The target is an SH3 domain-containing protein from Pseudomonadota. The site considered here spans strands rich in phenylalanine and tryptophan, bordered by loops that carry several glutamates.

The target sequence is: MHYEVIQRHRSEYPAPITFSRGAPLFVGERYEGAEGWEDWYFCSTPGQREGWVPAQVFNMTAPGAGVAMEDYTARELDVEVGERLEGGRELGGWLWCSRTGGEAGWVPLDCLQEVSA

The binder is a nanobody, which starts as: EVQLVESGGGVVQPGGSLRLSCAASGFTISSKVMYWYRQAAGIERELIASIDKSGSTNYVKSVKGRFTISRDNSENTMYLQMNSLRAEDTGLYYCATLADTTRPFDPEVHWGQGTLVTVSS

Predicted starting complex, target first:
Amino acid sequence: MHYEVIQRHRSEYPAPITFSRGAPLFVGERYEGAEGWEDWYFCSTPGQREGWVPAQVFNMTAPGAGVAMEDYTARELDVEVGERLEGGRELGGWLWCSRTGGEAGWVPLDCLQEVSA
Amino acid sequence: EVQLVESGGGVVQPGGSLRLSCAASGFTISSKVMYWYRQAAGIERELIASIDKSGSTNYVKSVKGRFTISRDNSENTMYLQMNSLRAEDTGLYYCATLADTTRPFDPEVHWGQGTLVTVSS
């Protein structure tokens, strides 16, 4: 799927939570905000900053504890109006996007418009 | 204005105990999930315990069975009872709660100033 950026997006954090399949997680509160975020949890893992993690990414093994089922990163992609991106996985109103040259990250769907290839 | 103020840190011997306090103002402590963190020098901070709105508690493996989180809603204060302290428990201890935020991948967290716990002989 191809997308064009219709609204600028800039990330403001240097080291988003990132982990590999099998990582142990402390699982905190569920996100209780706007729709599209349903089933996201505030998590931490050794050596990383805490962050929101979608429920699809881990199995809850006990109250407050989980194990990652897949690799995950909360890295966002900085984008400017008019850029063309390749879209992949959608989670909670965000799209995993790639630019030519391989840089990738999450972009809000509100910033994007699907276009024909 | 949300404020969190920790107290109760100090120097103790291995095997000793301390009780930390986190006094909250600007919100009702039972209306939010509350967390304890610790940070050893040169290491990223570590989330170690939580207490949810209903009073249910969770702990990381390294402190489970030794630390107990509780709260007193009439005093708007959370506590961390730390028993059987070890040298690796040394660090700066913070209480925290999430800010209301629209940033999905970099949550904004309200922090206290921290209280230092040193476990040494």

All structures and outcomes described here are computed predictions that no experiment has verified. Numbering is sequential along each chain, without an antibody scheme. Each step edits the template, meaning the best binder so far. Edited positions always belong to the binder, and the residues they contact to the target.

The first step changes Y to K at position 35 in CDR1 and N to F at position 58 in CDR2. Y35 hydrogen-bonds to the backbone and side chain of target E29 and rests against F42, while N58 meets F26 and G64. Together these edits are predicted to disfavor binding strongly. No reliable pose emerges, plausibly because lysine cannot reproduce the tyrosine's packing and hydrogen bonds.

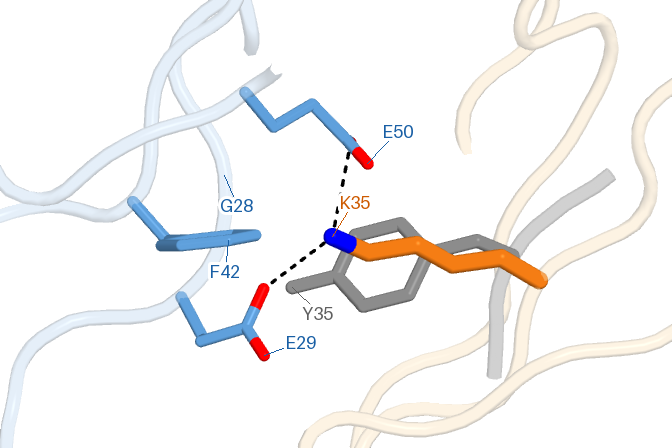
Y to K at position 35 is shown with the old side chain gray, the new one orange, and target G28, E29, F42 and E50 blue. These views use one predicted model apiece and draw its polar contacts as dashes; the description keeps to bonds found in a majority of the models.

In CDR3, L to M at position 98 accompanies T to M at position 102. L98 lies against target E29, F42 and W52, whereas T102 grazes W37. The change sharply decreases predicted affinity. The binder's placement becomes uncertain; the longer side chains may fit poorly.

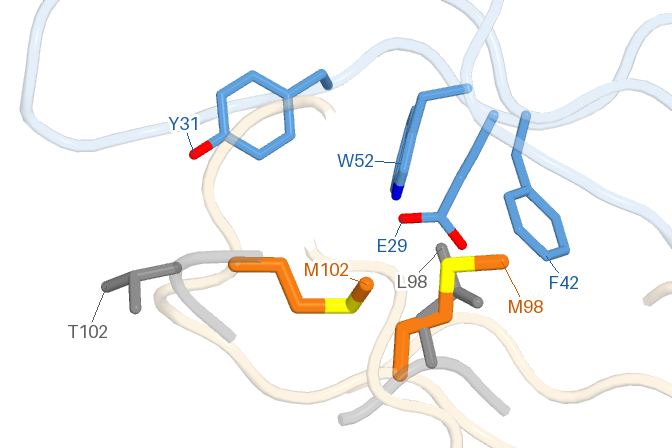
L to M at position 98 and T to M at position 102 appear with target E29, Y31, F42 and W52.

The next step makes P to V at position 104 and F to I at position 105. P104 contacts target W37 and W94, and F105 sits among W40, A74, E76, W94 and W106. This variant is expected to bind far worse. It has no dependable pose, perhaps because isoleucine cannot replace a flat ring among tryptophans.

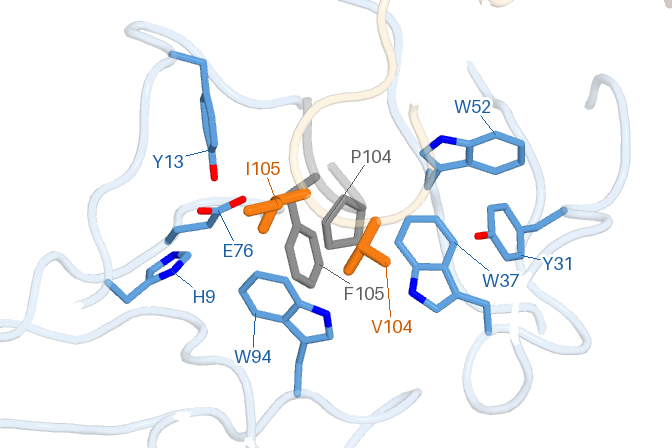
P to V at position 104 and F to I at position 105 are overlaid on the template's pose near target W37, E76 and W94.

N to S at position 58 is paired with P to V at position 107. N58 touches target F26 and G64, and P107 touches F42, G51 and W52. The modelled influence on binding is about neutral, and the template stays. S58 keeps F26, V107 meets Y13 and F42, and binder T101 gains a backbone hydrogen bond to Y31, so gains may offset losses.

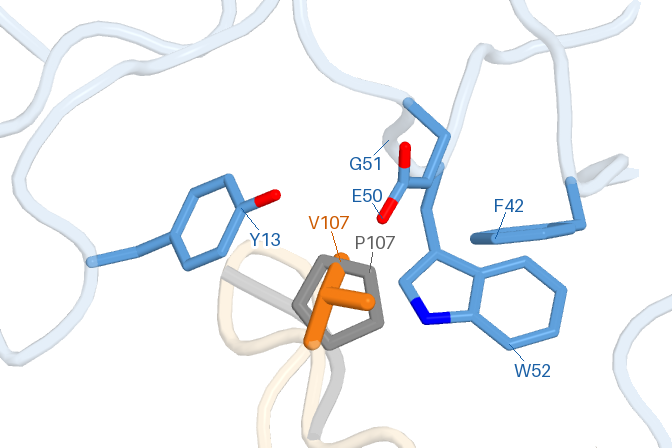
P to V at position 107 is drawn with target Y13, F42, G51 and W52.

R to K at position 103 and D to I at position 106 replace residues that respectively form a salt bridge with target E76 and lean on Y13. Predicted affinity is essentially unaltered, and neither edit is kept. K103 only brushes W52, and binder F105 loses A74 and E76. Possibly in compensation, I106 contacts Y13 and E76, and binder E44 pairs with R49.

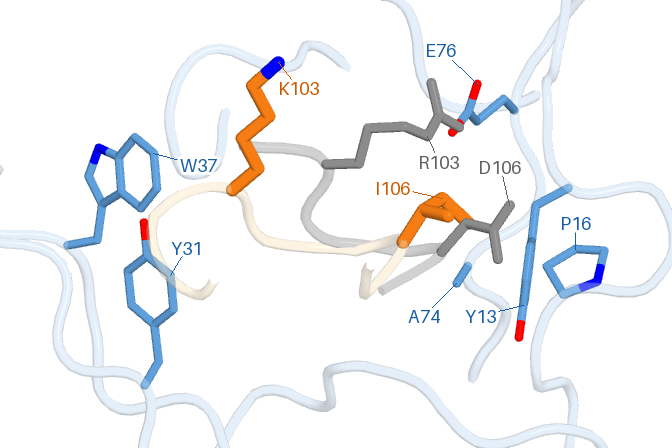
R to K at position 103 and D to I at position 106 appear near target Y13 and E76, with the template overlaid on the new pose.

Y to N at position 35 comes with R to F at position 103, altering the partners of target E29 and E76. The variant is predicted to bind much worse. No pose is trustworthy, but losing polar bonds to both glutamates is a reasonable explanation.

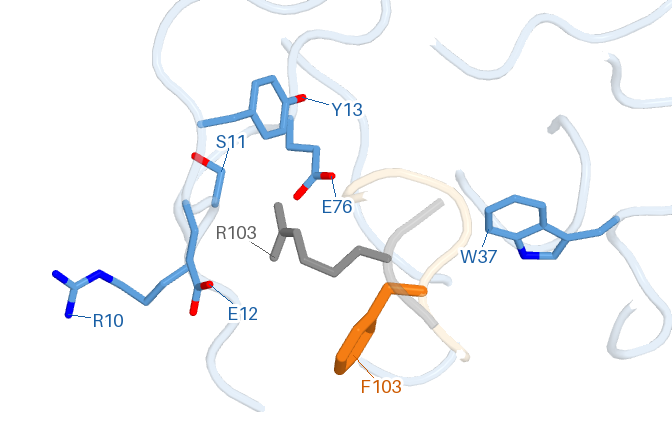
R to F at position 103 is overlaid on the template's pose near target E12, Y13, W37 and E76.

In CDR2, K to T at position 53 joins Y to T at position 59. K53 forms a salt bridge with target E32, and Y59 skims F26. The pair disfavors binding in the model. The complex is poorly defined, and either the lost charge or the lost ring could be responsible.

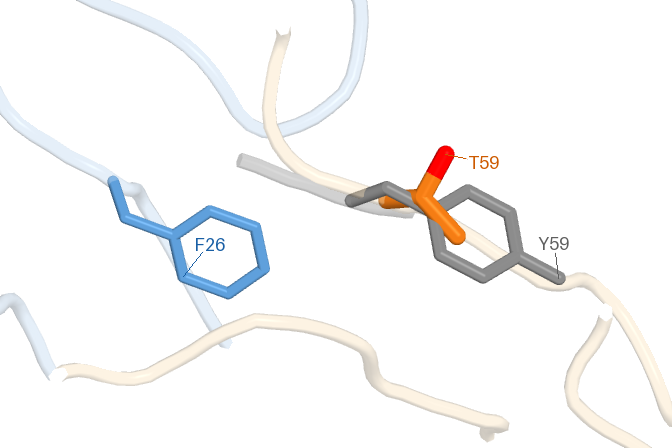
Y to T at position 59 is shown beside target F26.

The following step makes D to R at position 100, which has no stable target contact, and R to N at position 103, the partner of target E76. The change increases predicted affinity and enters the template. N103 hydrogen-bonds to E76 and rests on W94. Binder E44 gains a salt bridge to R49, although P107 leaves F42 and W52. Asparagine may suit this polar and aromatic niche, while R100, still without a steady partner, may complement the acidic surface.

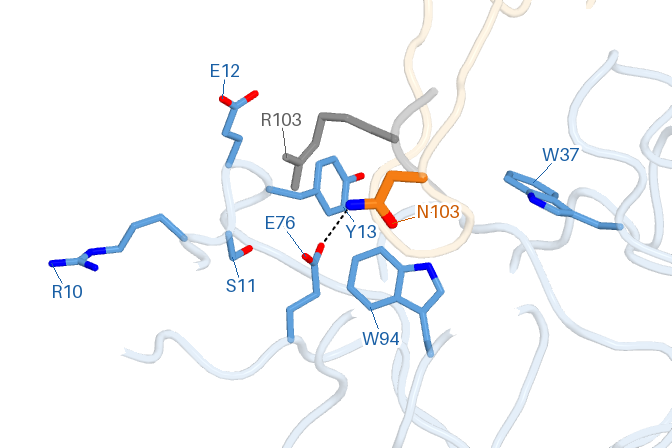
R to N at position 103 appears with target E12, W37, E76 and W94.

K to H at position 53 is combined with F to M at position 105. K53 now scarcely reaches target E32, while F105 retains its tryptophan-lined pocket. This variant is expected to bind worse. The pose shifts, leaving H53 without steady contact and M105 against W37, L91, W94 and W106. A flexible chain probably anchors the loop less well than a ring.

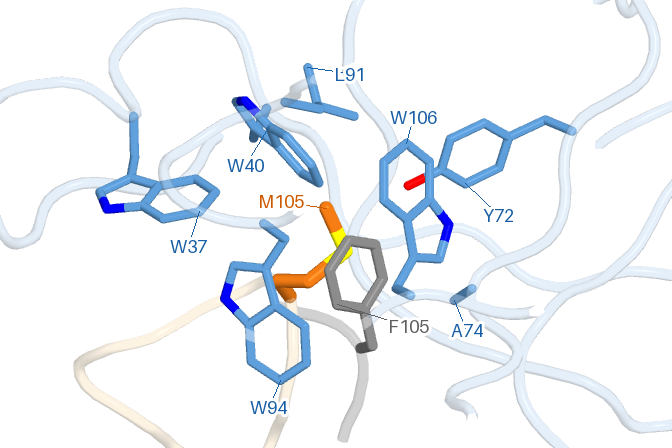
F to M at position 105 is drawn among target W37, W40, L91, W94 and W106.

Next come T to S at position 102 and D to A at position 106. T102 contacts target E35, and D106 lies on Y13, close to the similarly charged E12 and E76. These edits favor modelled binding and are carried forward. S102 and A106 keep E35 and Y13 respectively, suggesting that relief of repulsion matters. Isoleucine also removed this charge, without net gain, but it is bulkier and had different neighbors.

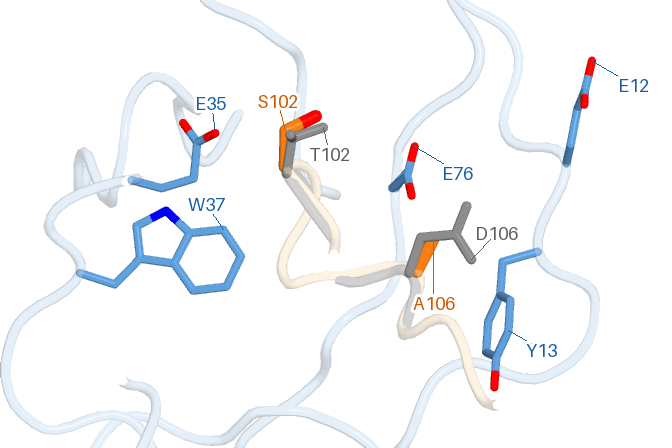
T to S at position 102 and D to A at position 106 appear with target E12, Y13, E35 and E76.

P to K at position 104 and F to A at position 105 replace residues that together contact target W37, W40, W94 and W106. Computed affinity falls steeply. No convincing pose remains, as might follow from placing a charge among tryptophans while emptying the adjacent pocket.

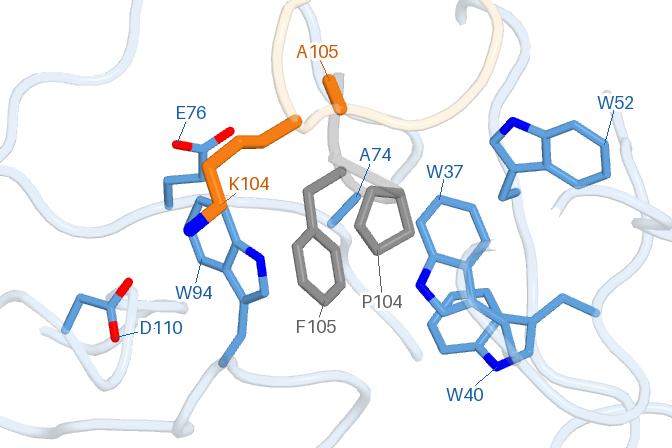
P to K at position 104 and F to A at position 105 are overlaid on the template's pose near target W37, W40 and W94.

T to L at position 101 accompanies P to L at position 104. T101 lightly touches target Y31, E35, W37 and W52, and P104 nestles against W37, W40 and W94. The variant is predicted to bind far worse. Without a reliable pose the cause is unclear, but added hydrophobic bulk alone seems insufficient.

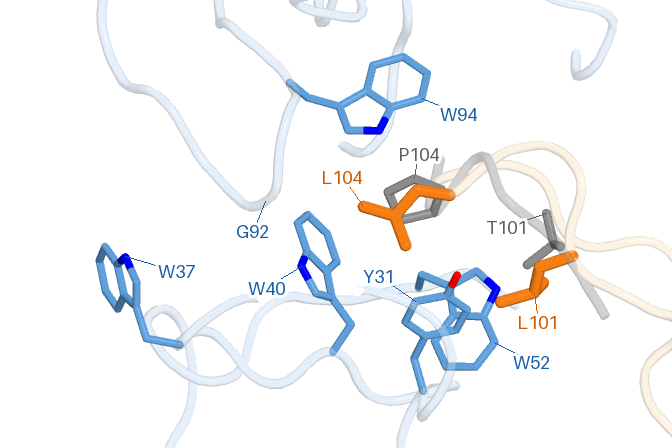
T to L at position 101 and P to L at position 104 are drawn with target Y31, W37, W52 and W94.

Another step makes Y to W at position 35, which engages target E29 and F42, and Y to F at position 59, which grazes F26. The edits strongly disfavor predicted binding. The binder cannot be placed with confidence, perhaps because tryptophan is larger and lacks the hydroxyl of Y35.

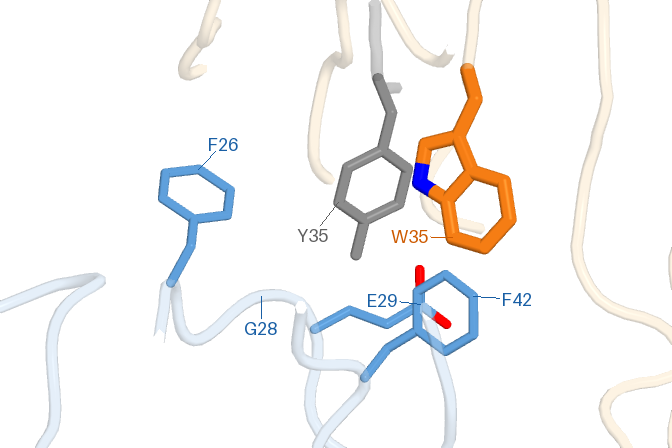
Y to W at position 35 appears with target F26, G28, E29 and F42.

Y to F at position 59, at the edge of target F26, is then paired with N to I at position 103, which bonds to E76 and touches W94. The change greatly decreases expected affinity. F59 still skims F26, but I103 hardly reaches E76, and binder W111 loses E50. The missing hydrogen bond is a likely cause, though neither edit is tested alone.

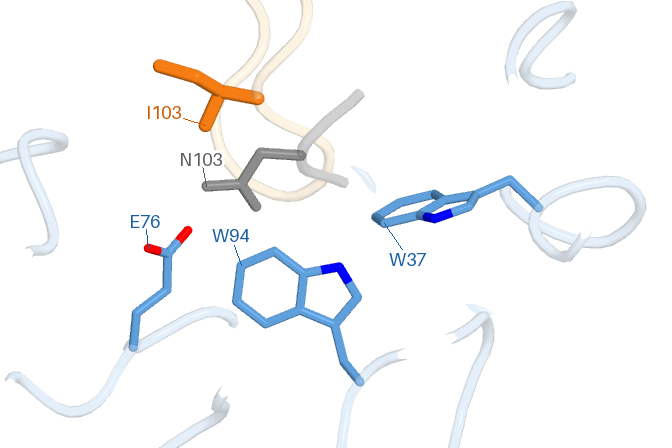
N to I at position 103 is shown with target W37, E76 and W94.

Y to F at position 59, beside target F26, also accompanies F to V at position 105, in the tryptophan pocket. This variant is computed to bind worse. V105 retains only W94, and binder N103 loses its hydrogen bond to E76, suggesting that valine is too small to seat the loop.

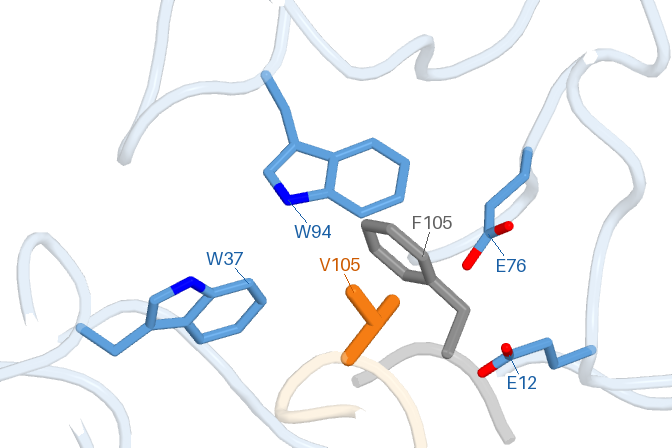
F to V at position 105 appears near target E76 and W94, with the template overlaid on the new pose.

L to A at position 98 is combined with P to I at position 104. L98 contacts target E29, F42 and W52, and P104 contacts W37, W40 and W94. The edits strongly favor predicted binding and join the template. A98 keeps F42 and W52, while I104 spans Y31, W37, W40 and W52. Binder R100 gains a salt bridge to E35, and binder Y37 and R45 hydrogen-bond to E50 and Y13 respectively. The smaller alanine may let the loop settle with isoleucine among the rings. Valine and leucine at position 104 fared poorly alongside other edits, so the benefit may depend on this pairing.

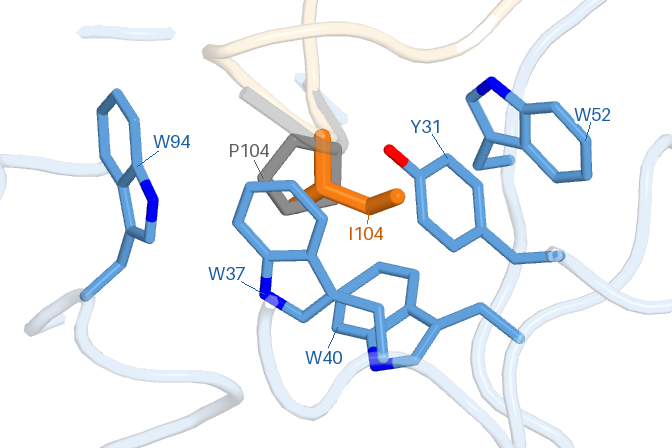
P to I at position 104 is drawn among target Y31, W37, W40, W52 and W94.

This design is the best overall, with a confidently modelled interface and far better predicted binding than the start. It carries A98, R100, S102, N103, I104 and A106, all in CDR3.

Its sequence is: EVQLVESGGGVVQPGGSLRLSCAASGFTISSKVMYWYRQAAGIERELIASIDKSGSTNYVKSVKGRFTISRDNSENTMYLQMNSLRAEDTGLYYCATAARTSNIFAPEVHWGQGTLVTVSS

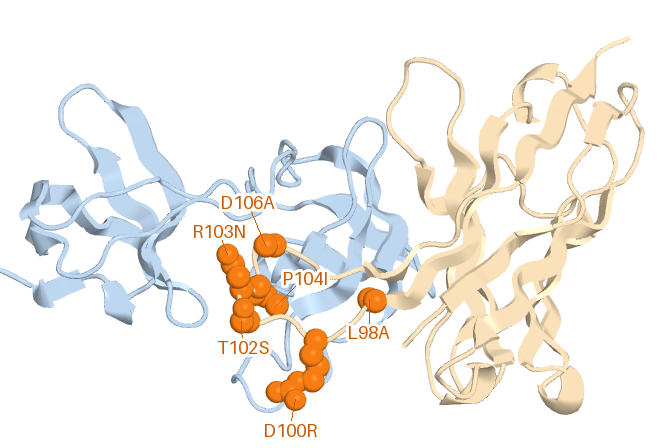
The final complex is shown with the target pale blue, the binder pale orange, and side chains that differ from the start as orange spheres.

The predictions favor a binder that covers the target's aromatic surface and offers polar partners to its glutamates, although paired edits leave individual contributions uncertain. The core appears to be phenylalanine at 105 in the tryptophan pocket, isoleucine at 104 together with alanine at 98, tyrosine at 35 against target E29, and a hydrogen-bond donor such as asparagine at 103 facing target E76. Positive charges at 53 and 100 and a small neutral residue at 106 suit the acidic loops, while binder Y37, E44, R45 and L47 extend the interface onto the framework. The predictions argue against replacing Y35 or F105, putting a hydrophobic residue at 103 or a charge at 104, and leaving an acidic side chain near target E12 and E76.